Side-chain preferences of a minibinder against a HicA family toxin

A tyrosine, the middle one of three in a row, lies at the edge of an isoleucine-rich helical surface on the type II toxin-antitoxin system HicA family toxin of Faecalicatena contorta. This surface was the target of a 77-residue helical minibinder. All structures and binding outcomes described here were computed by a structure prediction model, and none was measured experimentally.

Target sequence: MWYFFDILNSNKLTFDIICDIMCIKGIIMSTIEKRIKKFYRKPIPNDITFDDVETLAYYYGCIIKTGGKHGIKVAHVPSGTVIPIPRHGKNVEEAYIKQLKDLFDSIKEEQP

Starting binder sequence: SGSAFEKAFIEFIMFVIRALQNGDMIEKLEEDVRRYREKLGPDYFKEIARHIIRILRKYGGSRENFQKVIRALEAAL

Co-folded model of the target and the binder:
Amino acid sequence: MWYFFDILNSNKLTFDIICDIMCIKGIIMSTIEKRIKKFYRKPIPNDITFDDVETLAYYYGCIIKTGGKHGIKVAHVPSGTVIPIPRHGKNVEEAYIKQLKDLFDSIKEEQP
Amino acid sequence: SGSAFEKAFIEFIMFVIRALQNGDMIEKLEEDVRRYREKLGPDYFKEIARHIIRILRKYGGSRENFQKVIRALEAAL
């Protein structure tokens, strides 16, 4: 906190503003942690939506592309992995959740 | 943590703070904001930006650089 203030070379931007802005990170990370926890539950939940997947894909550094008519593609550019996920309702089918877990696990292993 | 998302998040927050401090140095504000939106994704960006806008309105009054940042964030929502 103190060294961020010094690094920013502040012209009296108040500690209150900086503290409130930095607290945003805690709020967002709490939400992400809940989504990860749900995604990795056993047995695999039957209510994981396309929005859940897109949100987690961004967290792990993936790109979301529309996959033609009704689906999405989750792409991880550094590894070259692409997971096409067809849409047959509002929820993602278990087979694709398994593929996504493998991808996200591999990304986590690449980071110290 | 060391994830690419967490890094982009911290960089975005630091960018906003710098923009508030040095308003006359902000030439590509809307473009830079859009680049952070692409890295964070539309849903997380929207949530983060709405929190920032609320904070800036609470403290910023009519300050021009605060209003410039608010407008750039709103344009990217």

In the starting model, the binder's first and third helices lay against a target helix bearing Ile17, Ile21, Ile24 and Ile28, flanked by the charged Asp16, Asp20 and Lys25. Binder Phe5 reached the target's Ile32 and that central tyrosine, Tyr59. Each design introduced replacements into the best binder so far, termed the parent.

(1) Of the parent and the F5I/E38S design, the parent was predicted to be by far the better binder. Binder Phe5 had rested on target Ile32 and Tyr59, whereas binder Glu38 had only grazed target Tyr58. The variant could not be placed reliably on the target. Losing the ring was the likelier cause, although the replacements were not separated.

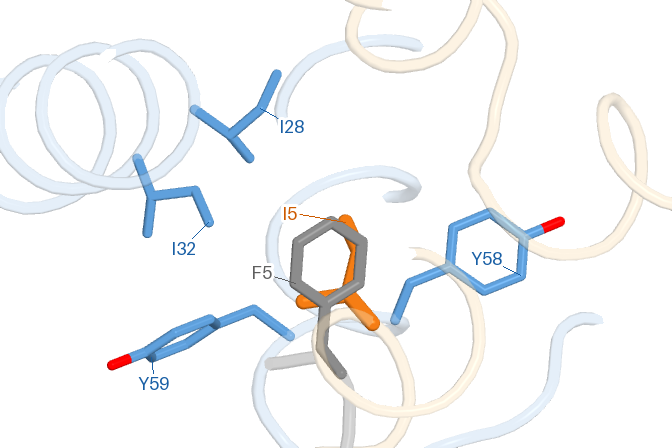
F5I beside target Ile28, Ile32, Tyr58 and Tyr59, with the old side chain gray, the new one orange and target residues blue, as in all close-ups. The close-ups each come from a single predicted structure, whose polar contacts are dashed; some don't hold up in repeat predictions, and the text doesn't count them.

(2) Carrying I52A, the modelled complex appeared about as stable as the parent's. Binder Ile52, in the third helix, had lain against target Ile24, which alanine scarcely reached. A new salt bridge from binder Lys58 to target Asp20 may have compensated, or the bulk may have been dispensable. The parent was kept.

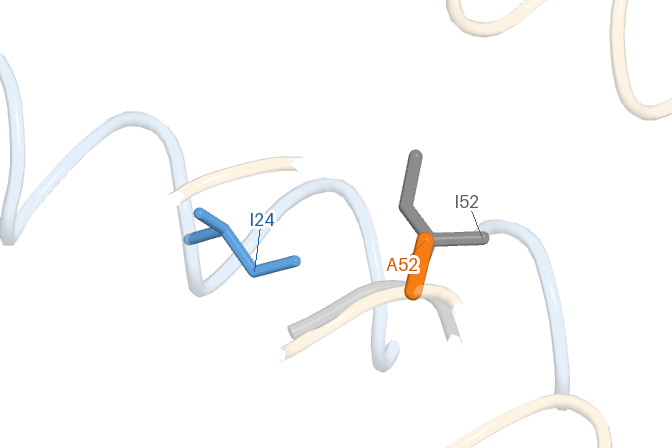
I52A beside target Ile24.

(3) The I13L/Y59K design was expected to bind more tightly than the parent. In the first helix, binder Leu13 kept the contact with target Ile21 and added Met22. Binder Tyr59 had hydrogen-bonded to target Asp20; lysine formed salt bridges with both Asp16 and Asp20 while still lying against Ile17. Better packing and complementary charge may both have helped, and the pair was carried forward.

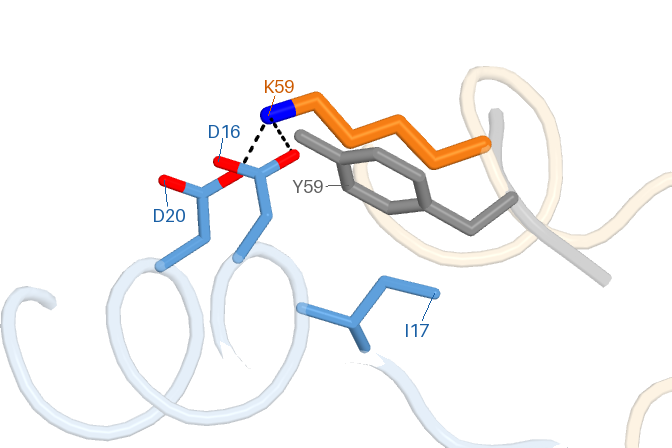
Y59K among target Asp16, Ile17 and Asp20.

(4) For predicted binding, F5H was severely harmful. Binder Phe5 had bridged target Ile32 and Tyr59, but with histidine the model found no dependable binding mode. As this replacement was made alone, it suggested that a smaller, more polar ring was a poor substitute on this hydrophobic patch.

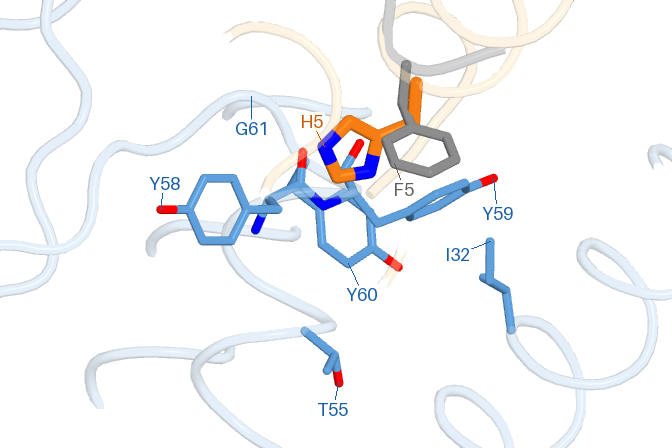
F5H, with the variant laid onto the earlier design's pose, near target Ile32, Thr55, Tyr58, Tyr59, Tyr60 and Gly61.

(5) Between the parent and the I10T/D43V design, the prediction favored the variant. Binder Ile10 had merely leaned on target Lys25, whereas threonine hydrogen-bonded to it. Early in the third helix, binder Asp43 had sat close to the like charges of target Asp51 and Glu54. Valine retained the contact with target Thr55 and presumably relieved that repulsion. Both replacements entered the parent, their separate contributions unknown.

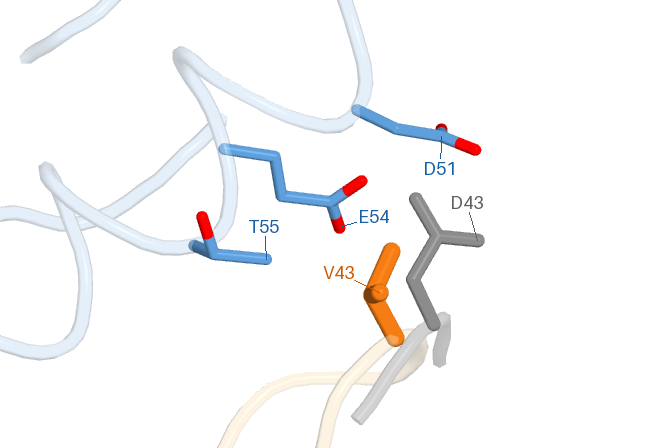
D43V near target Asp51, Glu54 and Thr55.

(6) With I48L, the computed complex appeared less stable than the parent's. Binder Ile48, in the third helix, had packed against target Ile28. Leucine met target Ile24 instead, and binder Phe9 lost its own contact with that residue. Since the two side chains are isomers, the different branching probably disturbed the fit among neighbors. The replacement was dropped.

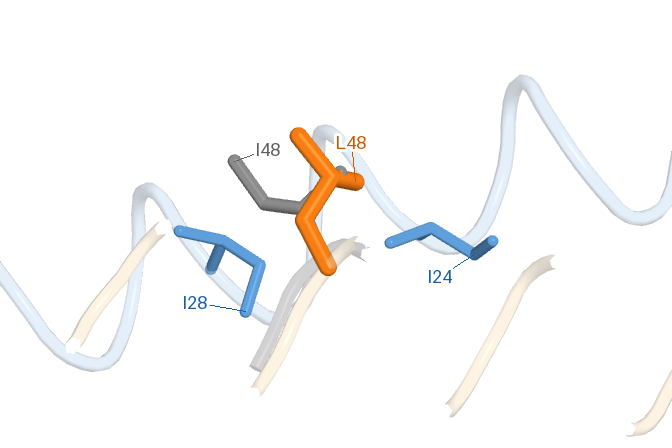
I48L beside target Ile24 and Ile28.

(7) One would expect the I52Q design to bind about as tightly as the parent. Binder Ile52 now only brushed target Ile24, and glutamine packed against it without evident benefit. Together with the alanine result, this indicated a position tolerant of changes in size and polarity. Isoleucine was retained.

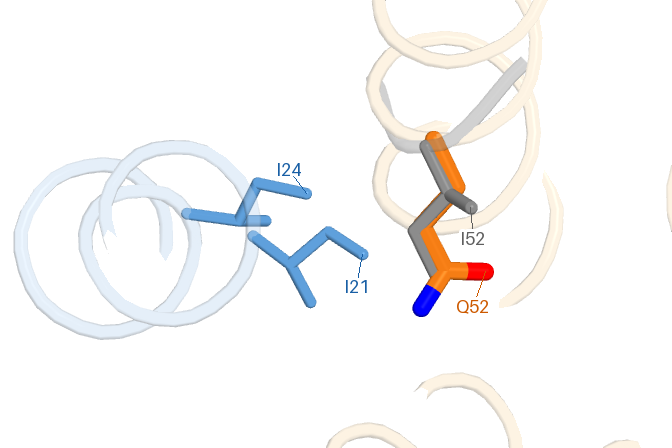
I52Q near target Ile21 and Ile24.

(8) F5N/G60H was strongly detrimental to modelled binding. Binder Asn5 hydrogen-bonded to the backbone of target Tyr58 and still touched Tyr59, but no longer reached Ile32. In a binder loop, His60 settled against target Ile17, which glycine had hardly approached. The new contacts apparently could not repay the lost phenyl ring, though removing a flexible loop glycine may also have been costly.

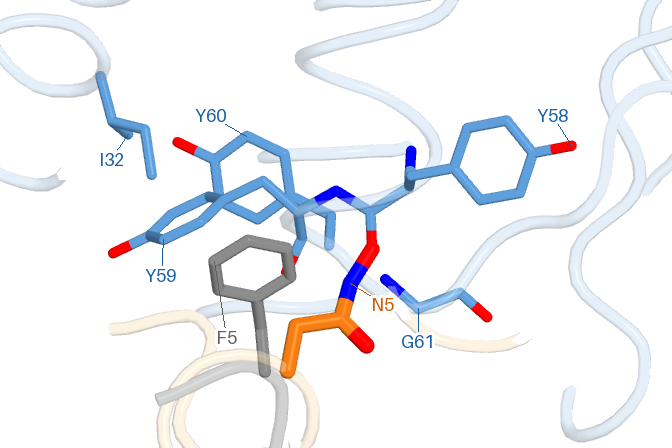
F5N near target Ile32, Tyr58, Tyr59, Tyr60 and Gly61.

(9) Of the parent and the G2P/H51Y design, the better predicted binder was the variant. At the start of the first helix, where proline is readily accommodated, binder Pro2 lay against target Tyr59 and Tyr60; glycine had only skimmed the former. Binder Ser1 also gained a backbone-to-backbone hydrogen bond with target Tyr60. In the third helix, binder Tyr51 extended histidine's contact with target Ile24 to Ile27. Either replacement could have helped by covering more hydrophobic surface, and both were adopted.

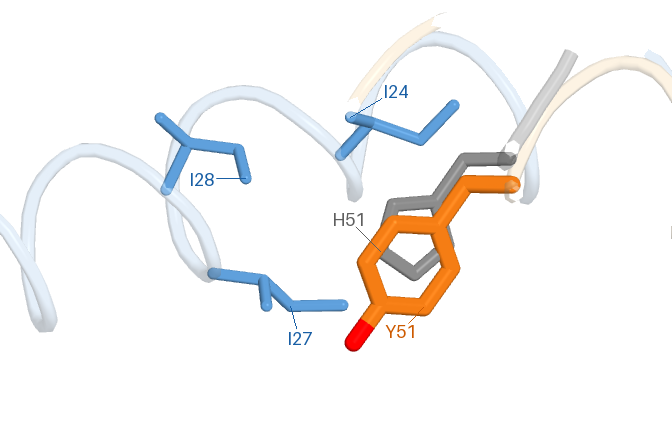
H51Y beside target Ile24, Ile27 and Ile28.

(10) Carrying F5H, now on the updated parent, the modelled complex appeared less stable. Binder His5 touched target Tyr58 and Tyr59 but gave up phenylalanine's contact with Ile32, and the backbone bond from binder Ser1 to target Tyr60 disappeared. The penalty was milder than in design 4, perhaps because the intervening replacements supported the interface. Phenylalanine remained.

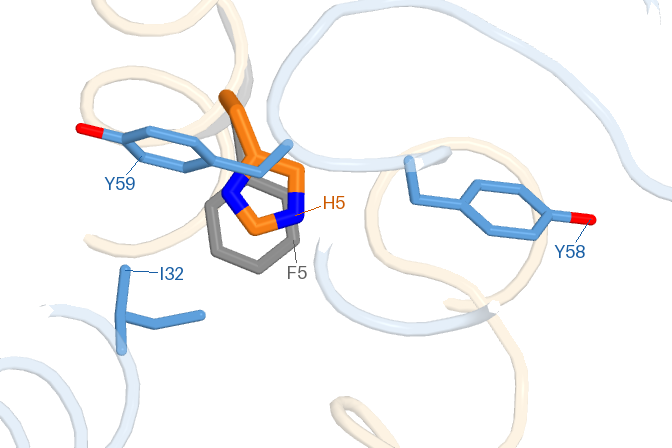
F5H near target Ile32, Tyr58 and Tyr59.

(11) The F5W/I55K design was expected to bind roughly as well as the parent. Like phenylalanine, binder Trp5 spanned target Ile32, Tyr58 and Tyr59, consistent with a preference for a large hydrophobic ring. Binder Ile55, in the third helix, had covered target Asp20, Ile21 and Ile24, while lysine touched only Asp20. A gain at one position could have masked a loss at the other, and neither replacement was kept.

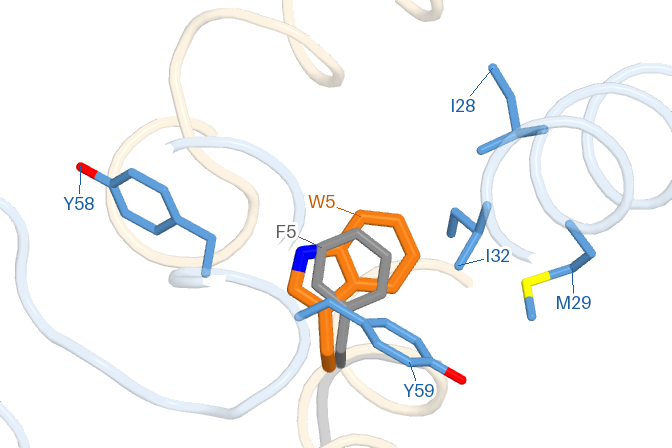
F5W among target Ile28, Met29, Ile32, Tyr58 and Tyr59.

(12) For predicted binding, P2H/G41L was very harmful. Unlike proline, which had rested on target Tyr59 and Tyr60, binder His2 made no lasting contact, and binder Ser1 lost its backbone bond. Binder Leu41 reached target Tyr58 more fully than glycine had, but the salt bridge from binder Glu47 to target Arg35 was lost. A loosened amino terminus, a strained loop before the third helix, or both may have been responsible.

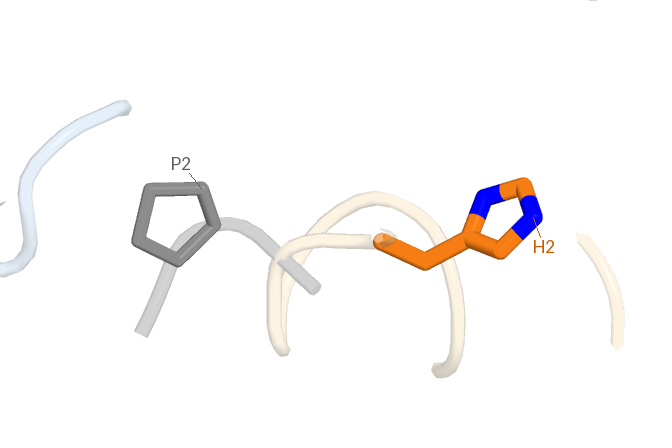
P2H, with the old binder laid onto the new pose and no target residue close enough to be drawn.

(13) Between the parent and the F5E/V43A design, the prediction strongly favored the parent. Binder Glu5 stayed against target Tyr58 and Tyr59 but lost Ile32, placing a charge on a largely nonpolar patch. Binder Ala43 only grazed target Thr55, against which valine had packed. The result agreed with the earlier polar replacements at position 5, although the alanine may have shared the blame.

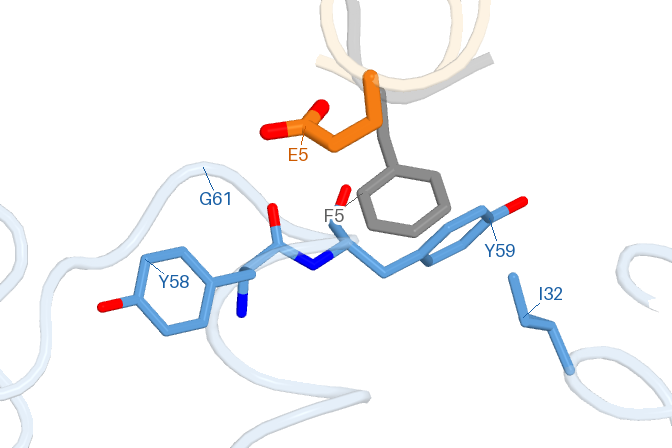
F5E near target Ile32, Tyr58, Tyr59 and Gly61.

(14) With L56W/R63K, the computed complex appeared much less stable than the parent's. Before and after, binder position 56 made only marginal contact with target Ile17, as did loop position 63 with target Leu13, so these contacts did not explain the result. Binder Phe9 and Ile48 both lost target Ile24, which hinted that the bulky tryptophan may have displaced the binder's helices.

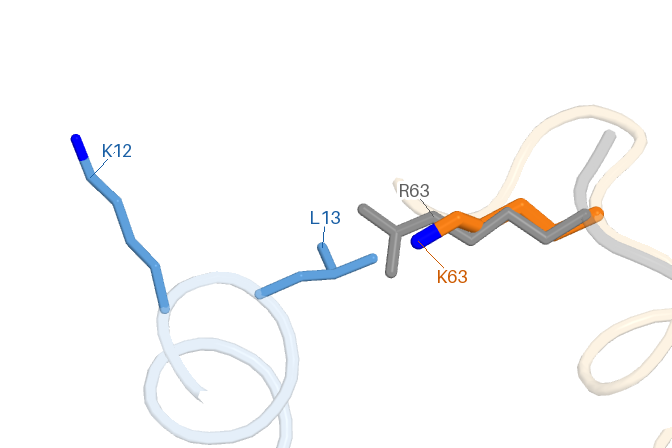
R63K near target Lys12 and Leu13.

(15) One would expect the Y44V design to bind more tightly than the parent. Binder Tyr44, in the third helix, had touched target Ile28, Ile32 and Thr55 and hydrogen-bonded to Arg35; valine kept only Thr55. Elsewhere, binder Glu6 gained a salt bridge with target Lys25. The local contacts did not account for the improvement, though a smaller side chain may have let the helices seat more comfortably. This design became the parent.

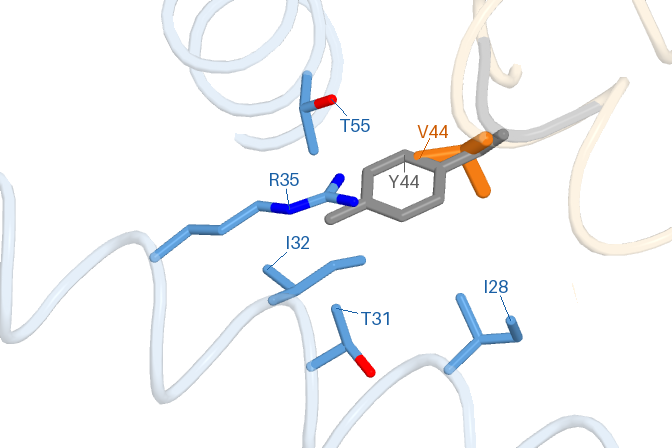
Y44V near target Ile28, Thr31, Ile32, Arg35 and Thr55.

(16) V44S/I48Y was highly unfavorable for modelled binding. Binder Ser44 all but lost valine's contact with target Thr55, and binder Tyr48 lay on target Ile28, whereas isoleucine in this parent had met Ile24. Serine may have been too small and polar, or tyrosine too bulky for a position where even leucine had fared poorly.

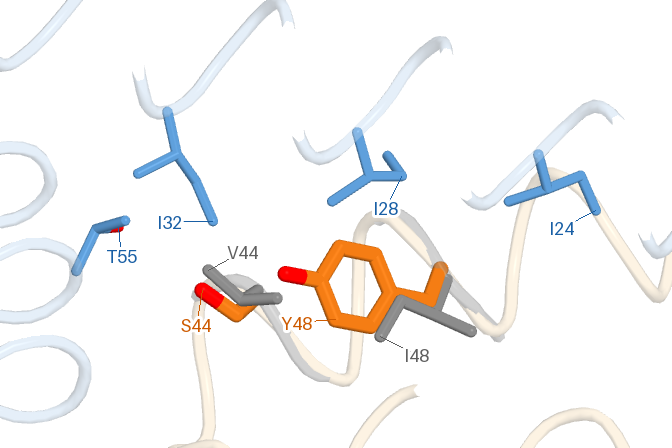
V44S/I48Y near target Ile24, Ile28, Ile32 and Thr55.

(17) Of the parent and the F9L/R54A design, neither was predicted to be the better binder. Binder Leu9 preserved phenylalanine's contacts with target Lys25, Ile28 and Met29 but lost Ile24, which binder Leu13 now covered, possibly in compensation. Binder position 54 had no persistent target contact as either arginine or alanine. The parent was left unchanged.

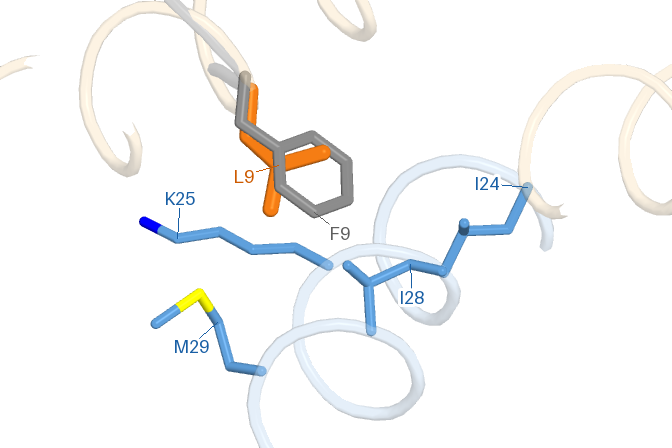
F9L among target Ile24, Lys25, Ile28 and Met29.

The best binder overall was design 15, which carried G2P/I10T/I13L/D43V/Y44V/H51Y/Y59K. Its interface was modelled with confidence, and it was predicted to bind far better than the starting design.

Final binder sequence: SPSAFEKAFTEFLMFVIRALQNGDMIEKLEEDVRRYREKLGPVVFKEIARYIIRILRKKGGSRENFQKVIRALEAAL

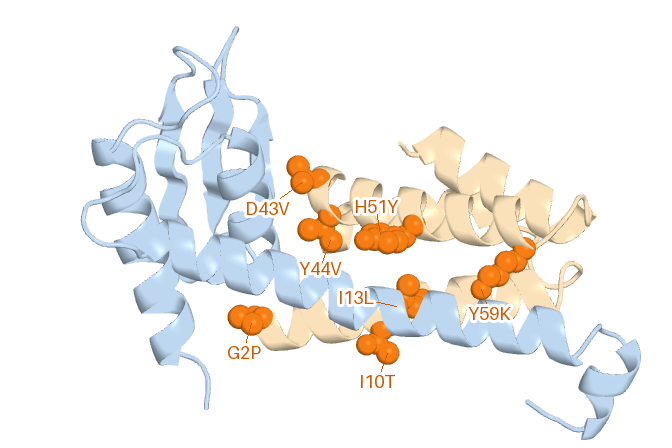
The whole final complex, with the target pale blue, the binder pale orange and side chains that differ from the start shown as orange spheres.

Taken together, the predictions favored a large hydrophobic ring at binder position 5, spanning target Ile32, Tyr58 and Tyr59. Only phenylalanine and, in one paired design, tryptophan sustained predicted binding there. The target's ridge from Ile17 to Ile28 was covered by binder Phe9, Leu13, Ile17, Ile48, Tyr51 and Ile55. Among these, position 48 preferred isoleucine, while position 9 appeared to accept leucine; nearby position 52 was permissive. Compact valine was favored over tyrosine at binder position 44, facing target Thr55.

Around this core, the favored designs matched the target's chemistry, although these replacements arrived in pairs. They placed binder Lys59 against target Asp16 and Asp20, binder Thr10 against target Lys25, neutral binder Val43 beside target Asp51 and Glu54, and binder Pro2 on target Tyr59 and Tyr60. The predictions argued against smaller or polar side chains at binder position 5 and against reshaping position 48. More tentatively, they disfavored an acid at position 43, tryptophan at position 56 and bulky replacements for the binder's loop glycines.